Interviewer: The target is a DUF3471 domain-containing protein from Spirosomataceae, and the binder is a 75-residue minibinder. Here are the two starting sequences.
Target: MKALFLSALLMYTSAAVSPVSAHNTPNQASAFITADDKELQQYAGTYTFTENGTFQKLTITVEKGELYGQVDSNESYKLVKQSEPDSYKSTSTYGSVYTFTRDPNTKAVTGFRMKIMDYNLEGKKDKQ
Starting binder: SKLFERIRKVLRRYFLRIKEMILKFLKEIKKIDNEEEKEELIKKLINRIAMAIDIALEIIYEMLKEQMRKEEEEQ

Structure prediction before any mutation:
């Protein structure tokens, strides 16, 4: 009984201290912030609108765990995640909603659809 | 006033875009003999012009709202 109690205590304290406290709490906060940036980086880059007469370029950036969208040379606005997959709403007064599109095989982000007012626009991610 | 100059710049920018749309349309319509295809190109042009106007008006509306809010805060 004493040996089983000591073995259980050592395994409990080792597991709680080594992998969770030292690594997970500060690294989970740091990794969570970093993981959010890494996941958001999949959207980052420049995109070209399909010809529509009004808009030409969309630039997506990641700053401090948030997405930002800039159409042409206009102001950059924070994009707020929506409940639908890959969907973000601009905080601009125009209220544009972006839905990023993916290659069905690689799952890479390849383009976007944008709803602005009653208009639906789309574009493709620029090649590197 | 600075507000009116901002509005004037928006109107000029979108007018130039509409002019460019019309010039491009005139070049494209010359290449088309099919009447149904011509109708579709015309509908496409009308829709693009309407969108440009709607966007410009929305921008101007938001400039006016921002100006009114600032004036209320200063009073």
């Amino acid at each position: 009984m004493k040996a089983l109690f000591l073995s259980a205590l050592l395994m409990y304290t080792s597991a709680a201290v080594s992998p969770v406290s030292a690594h997970n709490t500060p690294n989970q906060a740091s990794a969570f912030i970093t993981a959010d940036d890494k996941e958001l980086q999949q959207y980052a880059g420049t995109y070209t609108f399909t010809e529509n007469g009004t808009f030409q370029k969309l630039t997506i950036t990641v700053e401090k765990g948030e997405l930002y969208g800039q159409v042409d040379s206009n102001e950059s606005y924070k994009l707020v995640k929506q409940s639908e997959p890959d969907s973000y709403k601009s905080t601009s007064t125009y209220g544009s909603v972006y839905t990023f599109t993916r290659d069905p095989n690689t799952k890479a982000v390849t383009g976007f659809r944008m709803k602005i007012m009653d208009y639906n626009l789309e574009g493709k991610k620029d090649k590197q | 006033s600075k507000l009116f100059e901002r509005i004037r710049k928006v109107l000029r920018r979108y007018f130039l875009r509409i002019k460019e749309m019309i010039l491009k349309f005139l070049k494209e319509i010359k290449k088309i003999d099919n009447e149904e295809e011509k109708e579709e190109l015309i509908k496409k042009l009308i829709n693009r012009i309407a969108m440009a106007i709607d966007i410009a008006l929305e921008i101007i509306y938001e400039m006016l709202k921002e100006q009114m809010r600032k004036e209320e805060e200063e009073q």
What does the site look like?

Designer: It is a mixed surface. One loop of the target, Glu51 to Gln56, offers a negative charge, polar groups and the ring of Phe55. A second loop brings Thr93 and Tyr94. Between them lies a greasier patch: Ile116, Tyr119 and Leu121 on strands, with Met117 in a loop. Two binder helices cover this. Helix 1 places Arg17, Met21 and Lys24 along the first loop. Helix 2 runs across the rest with Arg48, Met51, Asp54, Ile55, Glu58, Ile59 and Glu62.

Interviewer: How solid is all this?

Designer: Both the structures and the verdicts on binding come from computer prediction; none of it has been measured.

Interviewer: Start with I55N + E62M, both on the binder's helix 2. What happens?

Designer: The modelled interface deteriorates sharply, so the working design stays as it is. There, Ile55 nestles against the target's Phe55, Ile116 and Met117, while Glu62 touches Thr93. With both edits, the binder has no reliable placement. Polar asparagine probably suits that greasy pocket poorly, but the pair leaves the blame unsettled.

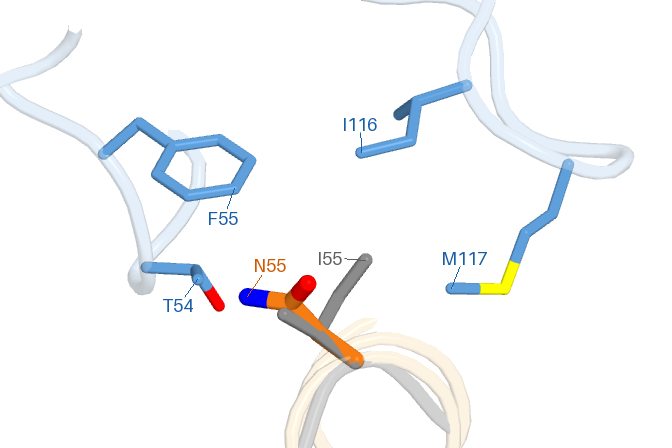
I55N on the binder, with the old side chain in gray, the new one in orange and the target's Thr54, Phe55, Ile116 and Met117 in blue. In every panel, a dashed line is a polar contact in that particular model; a bond that most other predictions lack is treated as absent in the text.

Interviewer: Next, R48M, near the start of the contact stretch on helix 2.

Designer: The modelled interface deteriorates, though less severely, and the edit is dropped. Arg48 in the working design pairs its charge with the target's Glu51, hydrogen-bonds to that residue's backbone and lies against Asn52. The variant gives no dependable pose. A likely reason is that methionine, being nonpolar, has little to offer such a polar spot.

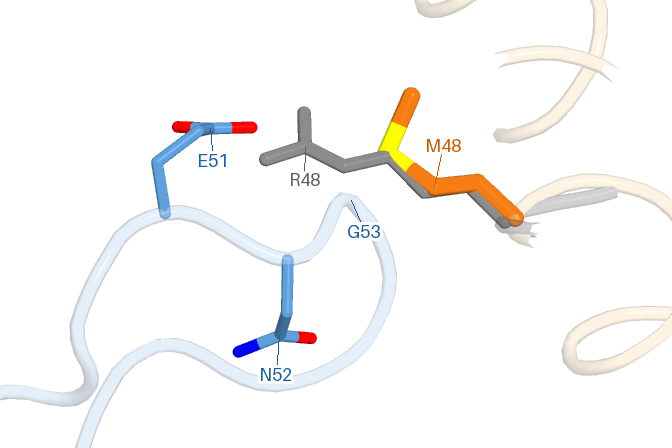
R48M on the binder, beside the target's Glu51, Asn52 and Gly53.

Interviewer: And D54M, in the middle of helix 2?

Designer: It deteriorates sharply, and Asp54 stays. That aspartate hydrogen-bonds to the target's Tyr119 and rests against it. Methionine's side chain cannot make that hydrogen bond, which may be why the predicted pose falls apart.

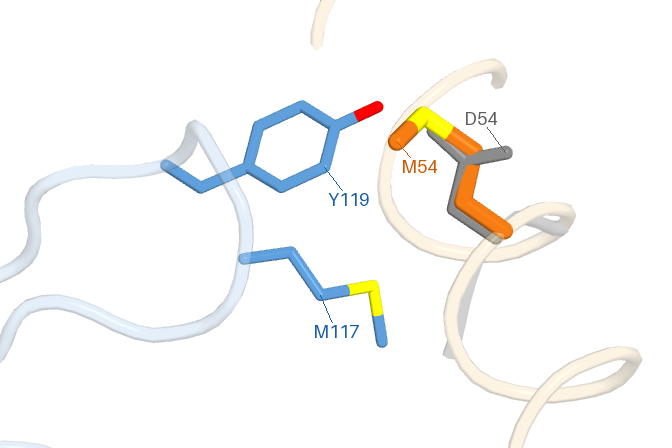
D54M on the binder, beside the target's Met117 and Tyr119.

Interviewer: Now R48H + A52I, one turn apart on helix 2.

Designer: Another sharp deterioration in the modelled interface; neither edit is kept. Arg48 has the Glu51 and Asn52 contacts already described, whereas Ala52 only grazes the target's Thr54. No trustworthy pose remains to show what replaces them. Isoleucine's extra bulk may crowd the loop, but the variant cannot separate that from the loss of arginine.

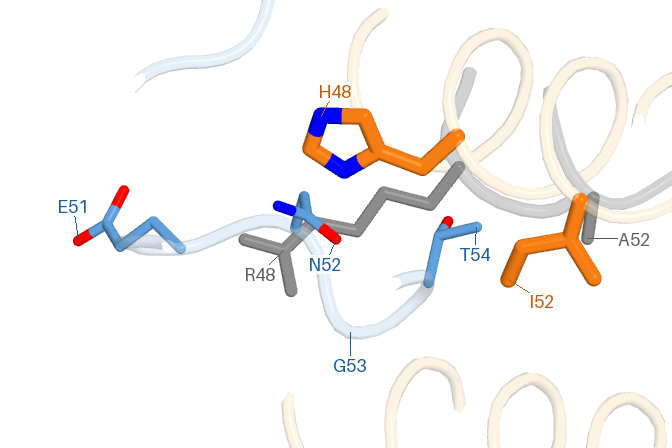
R48H and A52I on the binder, beside the target's Glu51, Asn52, Gly53 and Thr54.

Interviewer: Over to helix 1, with R17K.

Designer: The modelled interface improves, and Lys17 joins the working design. Lysine repeats what arginine did: a hydrogen bond to the backbone of the target's Thr54, plus packing on that residue. Elsewhere, the binder's Lys24 now also packs on Glu51, while Arg48 loses its salt bridge to Glu51 but keeps its hydrogen bond. These contacts don't really explain the gain.

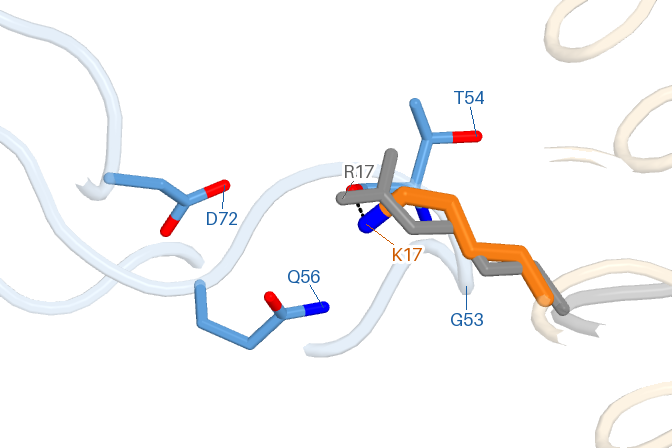
R17K on the binder, beside the target's Gly53, Thr54, Gln56 and Asp72.

Interviewer: Same position, now K17Y?

Designer: The modelled interface deteriorates sharply, so Lys17 remains. The lysine's hold on Thr54 has no readable successor, because the variant lacks a confident placement. Arginine and lysine are both long, flexible and positively charged; tyrosine is a rigid, neutral ring, which may be the problem.

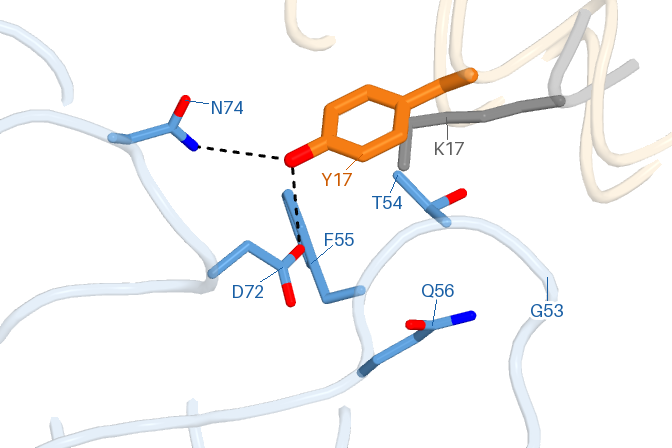
K17Y on the binder, beside the target's Gly53, Thr54, Phe55, Gln56, Asp72 and Asn74.

Interviewer: Back on helix 2, A50S + D54S puts two serines near each other.

Designer: That variant fares far worse, and the working design is unchanged. Before the edits, Ala50 only brushes the target's Tyr119, while Asp54 hydrogen-bonds to it and packs on both Tyr119 and Met117. Afterwards the pose is too uncertain to read. Serine is shorter than aspartate and uncharged, so it may be a weak stand-in at 54, though two edits changed at once.

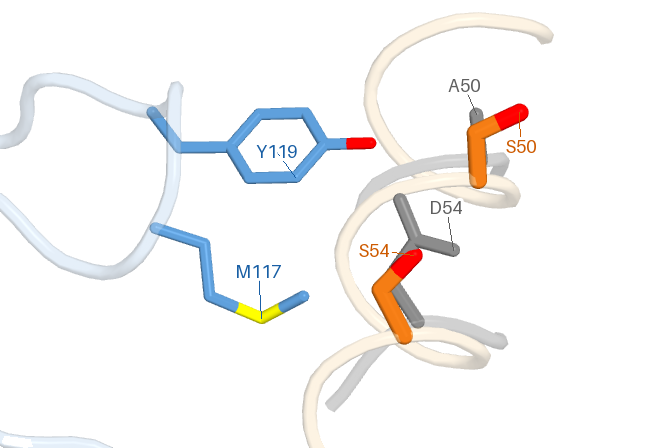
A50S and D54S on the binder, beside the target's Met117 and Tyr119.

Interviewer: What about M51F + I59D, two turns apart on helix 2?

Designer: The modelled interface improves, and both edits are carried forward. Met51 lay against the target's Asn52, Thr54, Tyr119 and Leu121. Phe51 gives up Asn52 but adds Phe55 and Ile116, and its backbone hydrogen-bonds to Tyr119. At 59, isoleucine's packing on Tyr94 gives way to a hydrogen bond from aspartate. Nearby, Asn47 packs on Tyr119, Ala50 gains a backbone hydrogen bond to it, and Ile55 touches Met117. The broad aromatic ring plausibly fills the greasy patch better, but the two edits share the credit.

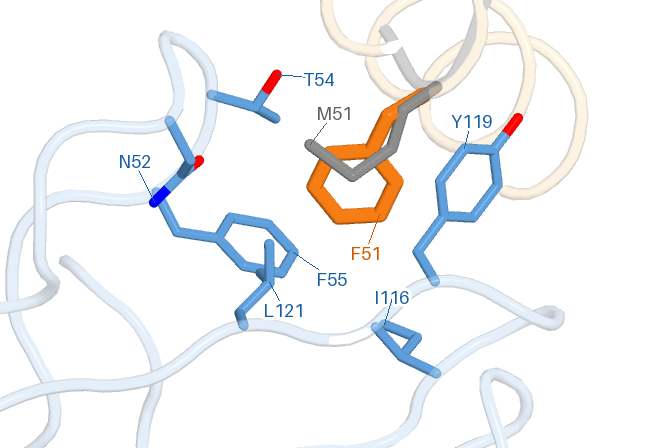
M51F on the binder, beside the target's Asn52, Thr54, Phe55, Ile116, Tyr119 and Leu121.

Interviewer: A52F + E62A comes next: a larger side chain at one position, a smaller one at the other.

Designer: It deteriorates sharply, and both edits are discarded. Ala52 barely meets Thr54 in the working design, and Glu62 packs on Thr93. The variant yields no firm pose. A phenylalanine may simply be too big where the helix passes close to the loop, but the loss of Glu62 could matter too.

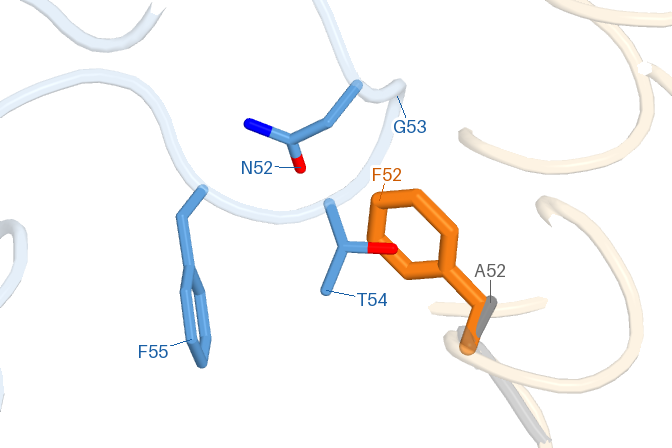
A52F on the binder, beside the target's Asn52, Gly53, Thr54 and Phe55.

Interviewer: Then F51T + E62D?

Designer: The modelled interface is far worse, so Phe51 and Glu62 stay. Phe51 spans Thr54, Phe55, Ile116, Tyr119 and Leu121 on the target; Glu62 sits on Thr93. Neither replacement has a pose worth interpreting. Threonine is probably too small to cover what the ring covered, with the shortened acid at 62 as a second possible cause.

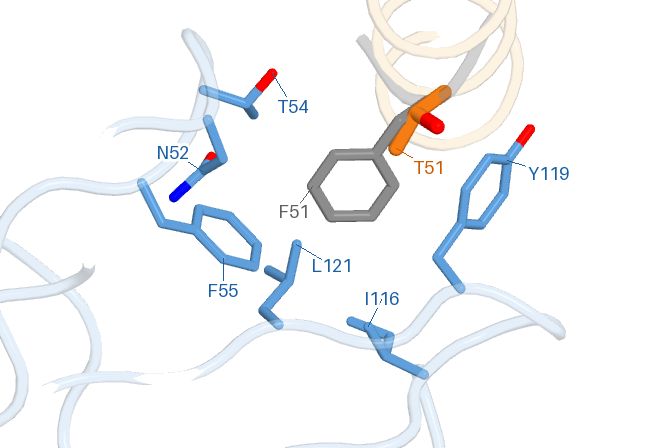
F51T on the binder, beside the target's Asn52, Thr54, Phe55, Ile116, Tyr119 and Leu121.

Interviewer: D59W is a single edit, toward the far end of helix 2.

Designer: The modelled interface deteriorates, and Asp59 is retained. Its hydrogen bond to the target's Tyr94 disappears, and the tryptophan only skims Asn74 and Tyr94. Asp54 picks up packing on Met117, evidently without making up the difference. The large ring seems to find no good seat here.

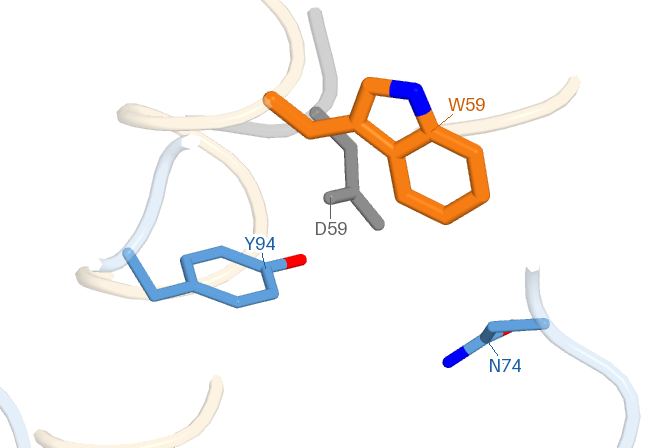
D59W on the binder, beside the target's Asn74 and Tyr94.

Interviewer: And E58D + E62P, also in that stretch?

Designer: Worse again, and neither edit is adopted. Glu58 had a hydrogen bond to the target's Thr93 and packing on Tyr94 and Met117; Asp58 keeps the packing but loses the bond. Pro62 has no lasting contact where Glu62 had touched Thr93, and Ile55 lets go of Met117. Aspartate's shorter reach is one plausible factor, and proline, which fits helices badly, is another.

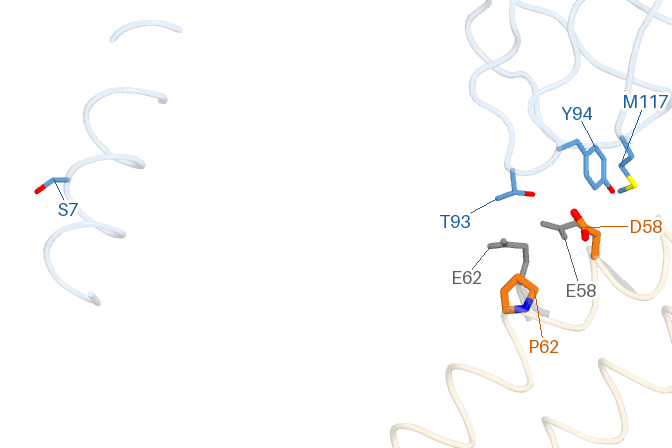
E58D and E62P on the binder, beside the target's Ser7, Thr93, Tyr94 and Met117.

Interviewer: A50S appears again, this time alone.

Designer: The modelled interface holds level, so the working design keeps Ala50. The backbone hydrogen bond to the target's Tyr119 survives, and the serine side chain adds its own hydrogen bond and packing there. More contact brings no predicted gain, and the contacts don't say why. The result hints that D54S did most of the harm in the earlier double-serine variant, although the working design has changed since.

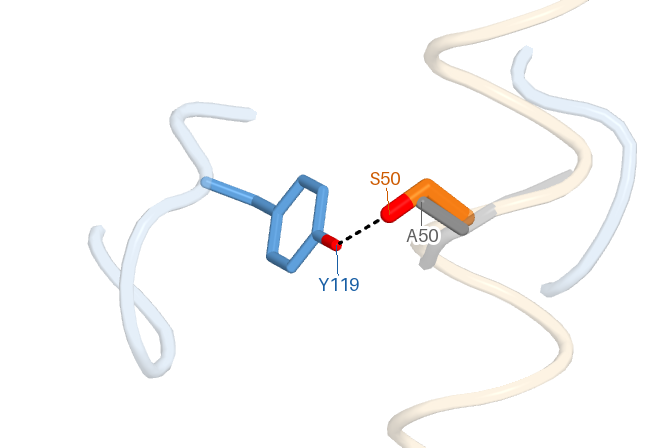
A50S on the binder, beside the target's Tyr119.

Interviewer: D54S + D59E, then.

Designer: A sharp deterioration; both aspartates stay. Asp54 loses its hydrogen bond to the target's Tyr119, leaving a serine that just grazes Tyr119 and Met117. Glu59 likewise only skims Tyr94, where Asp59 had a hydrogen bond. The backbone hydrogen bonds from Ala50 and Phe51 to Tyr119 vanish as well. Lost polar contacts probably explain much of this, without showing which edit counts more.

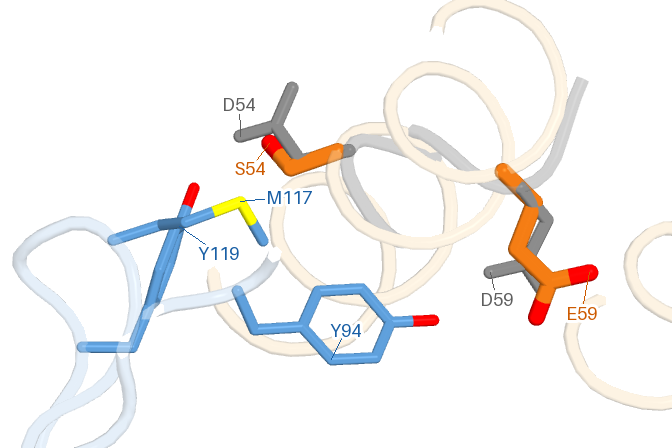
D54S and D59E on the binder, beside the target's Tyr94, Met117 and Tyr119.

Interviewer: I55P, on its own, in the middle of helix 2?

Designer: The modelled interface deteriorates sharply, and Ile55 stays put. In the working design it packs on the target's Phe55, Tyr94 and Met117. The variant has no settled pose. Proline tends to break or kink a helix, so the damage may well reach beyond this one side chain.

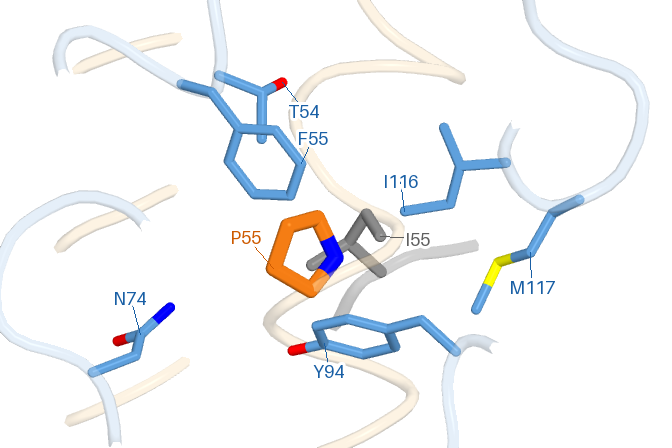
I55P on the binder, beside the target's Thr54, Phe55, Asn74, Tyr94, Ile116 and Met117.

Interviewer: F51Y adds just a hydroxyl to the ring.

Designer: Even so, the prediction is far worse, and phenylalanine remains. Its contacts with Thr54, Phe55, Ile116, Tyr119 and Leu121 have no reliable counterpart in the variant. The added polar group may be hard to accommodate in a largely greasy pocket, and here no second edit clouds the comparison.

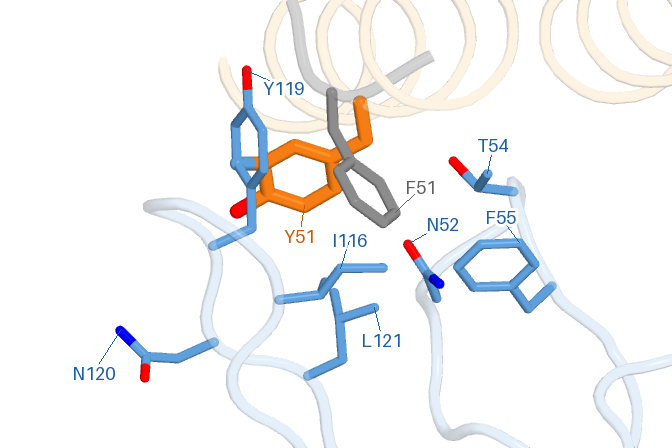
F51Y on the binder, beside the target's Asn52, Thr54, Phe55, Ile116, Tyr119, Asn120 and Leu121.

Interviewer: What does R48N + E58H do?

Designer: The modelled interface improves, and both edits enter the working design. Asn48 keeps packing on the target's Asn52 but drops arginine's contacts with Glu51. His58 keeps the hydrogen bond to Thr93 and packs on Thr93 and Tyr94, giving up Met117. There are costs: Asn47 no longer packs on Tyr119, Phe51 loses its backbone hydrogen bond, and the binder's Glu28 now sits near Glu51, like charge facing like. The contacts don't account for the improvement, nor can it be assigned to either edit.

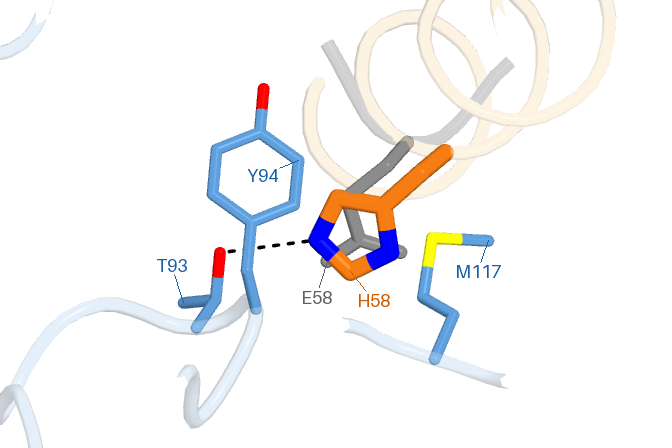
E58H on the binder, beside the target's Thr93, Tyr94 and Met117.

Interviewer: And F51W + H58S?

Designer: The modelled interface deteriorates sharply, so Phe51 and His58 are kept. Phe51 still covers the greasy patch, and His58 holds Thr93 and Tyr94; the variant offers no dependable pose in exchange. Tryptophan may be too large for the space, while serine is much smaller than histidine, and either could contribute.

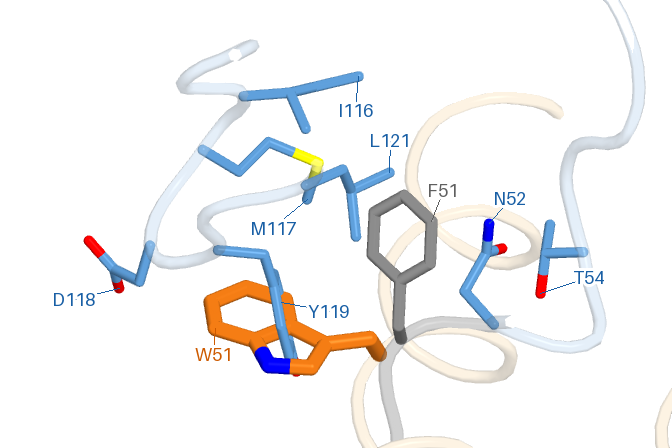
F51W on the binder, beside the target's Asn52, Thr54, Ile116, Met117, Asp118, Tyr119 and Leu121.

Interviewer: Which design stands as the overall best?

Designer: The one carrying R17K, M51F, I59D, R48N and E58H. Its modelled interface is far better than the starting design's, and its predicted pose is confident.
Final binder: SKLFERIRKVLRRYFLKIKEMILKFLKEIKKIDNEEEKEELIKKLINNIAFAIDIALHDIYEMLKEQMRKEEEEQ

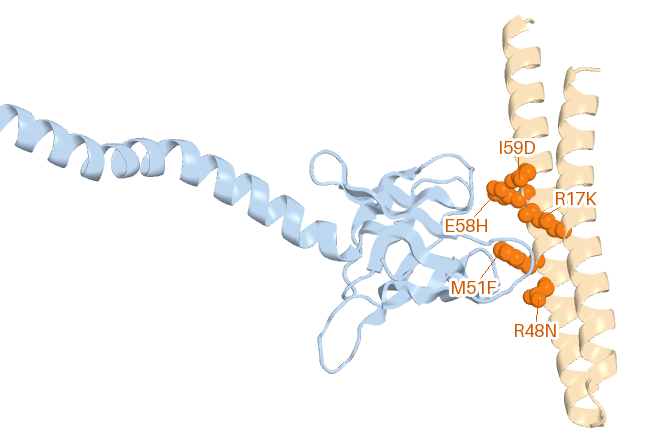
The whole final complex, with the target in pale blue, the binder in pale orange and the side chains that differ from the start as orange spheres.

Interviewer: So what does this target want from a binder?

Designer: The predictions favor a greasy center with polar contacts around it. At the center, position 51 wants a phenylalanine: tyrosine alone is far worse, and threonine and tryptophan fail in paired variants. Beside it, position 55 favors isoleucine; proline fails alone, and asparagine fails in a pair.

Around that core, Asp54 should keep its hydrogen bond to the target's Tyr119. Methionine there fails alone, and serine fails in two pairs. Position 17 suits a long, positive side chain reaching Thr54's backbone, with lysine ahead of arginine and tyrosine far behind. Lys24 complements the target's Glu51, though no variant tests it.

Interviewer: And where is the evidence softer?

Designer: At 48, methionine is worse alone, while asparagine appears in an improving pair, so a polar residue looks safer. At 58, histidine arrives in that same pair; aspartate and serine appear only in losing ones. At 59, aspartate beats tryptophan directly, and glutamate fails only alongside D54S. Position 50 accepts alanine or serine equally.

As for what to avoid, large side chains at 52 are suspect, since isoleucine and phenylalanine both fail, though always with a partner edit. Glu62 is best left alone for the same guarded reason: all four replacements sit in losing pairs. Keep proline out of the middle of helix 2, keep polar groups out of the greasy pocket, and be wary of negative charge near the target's Glu51.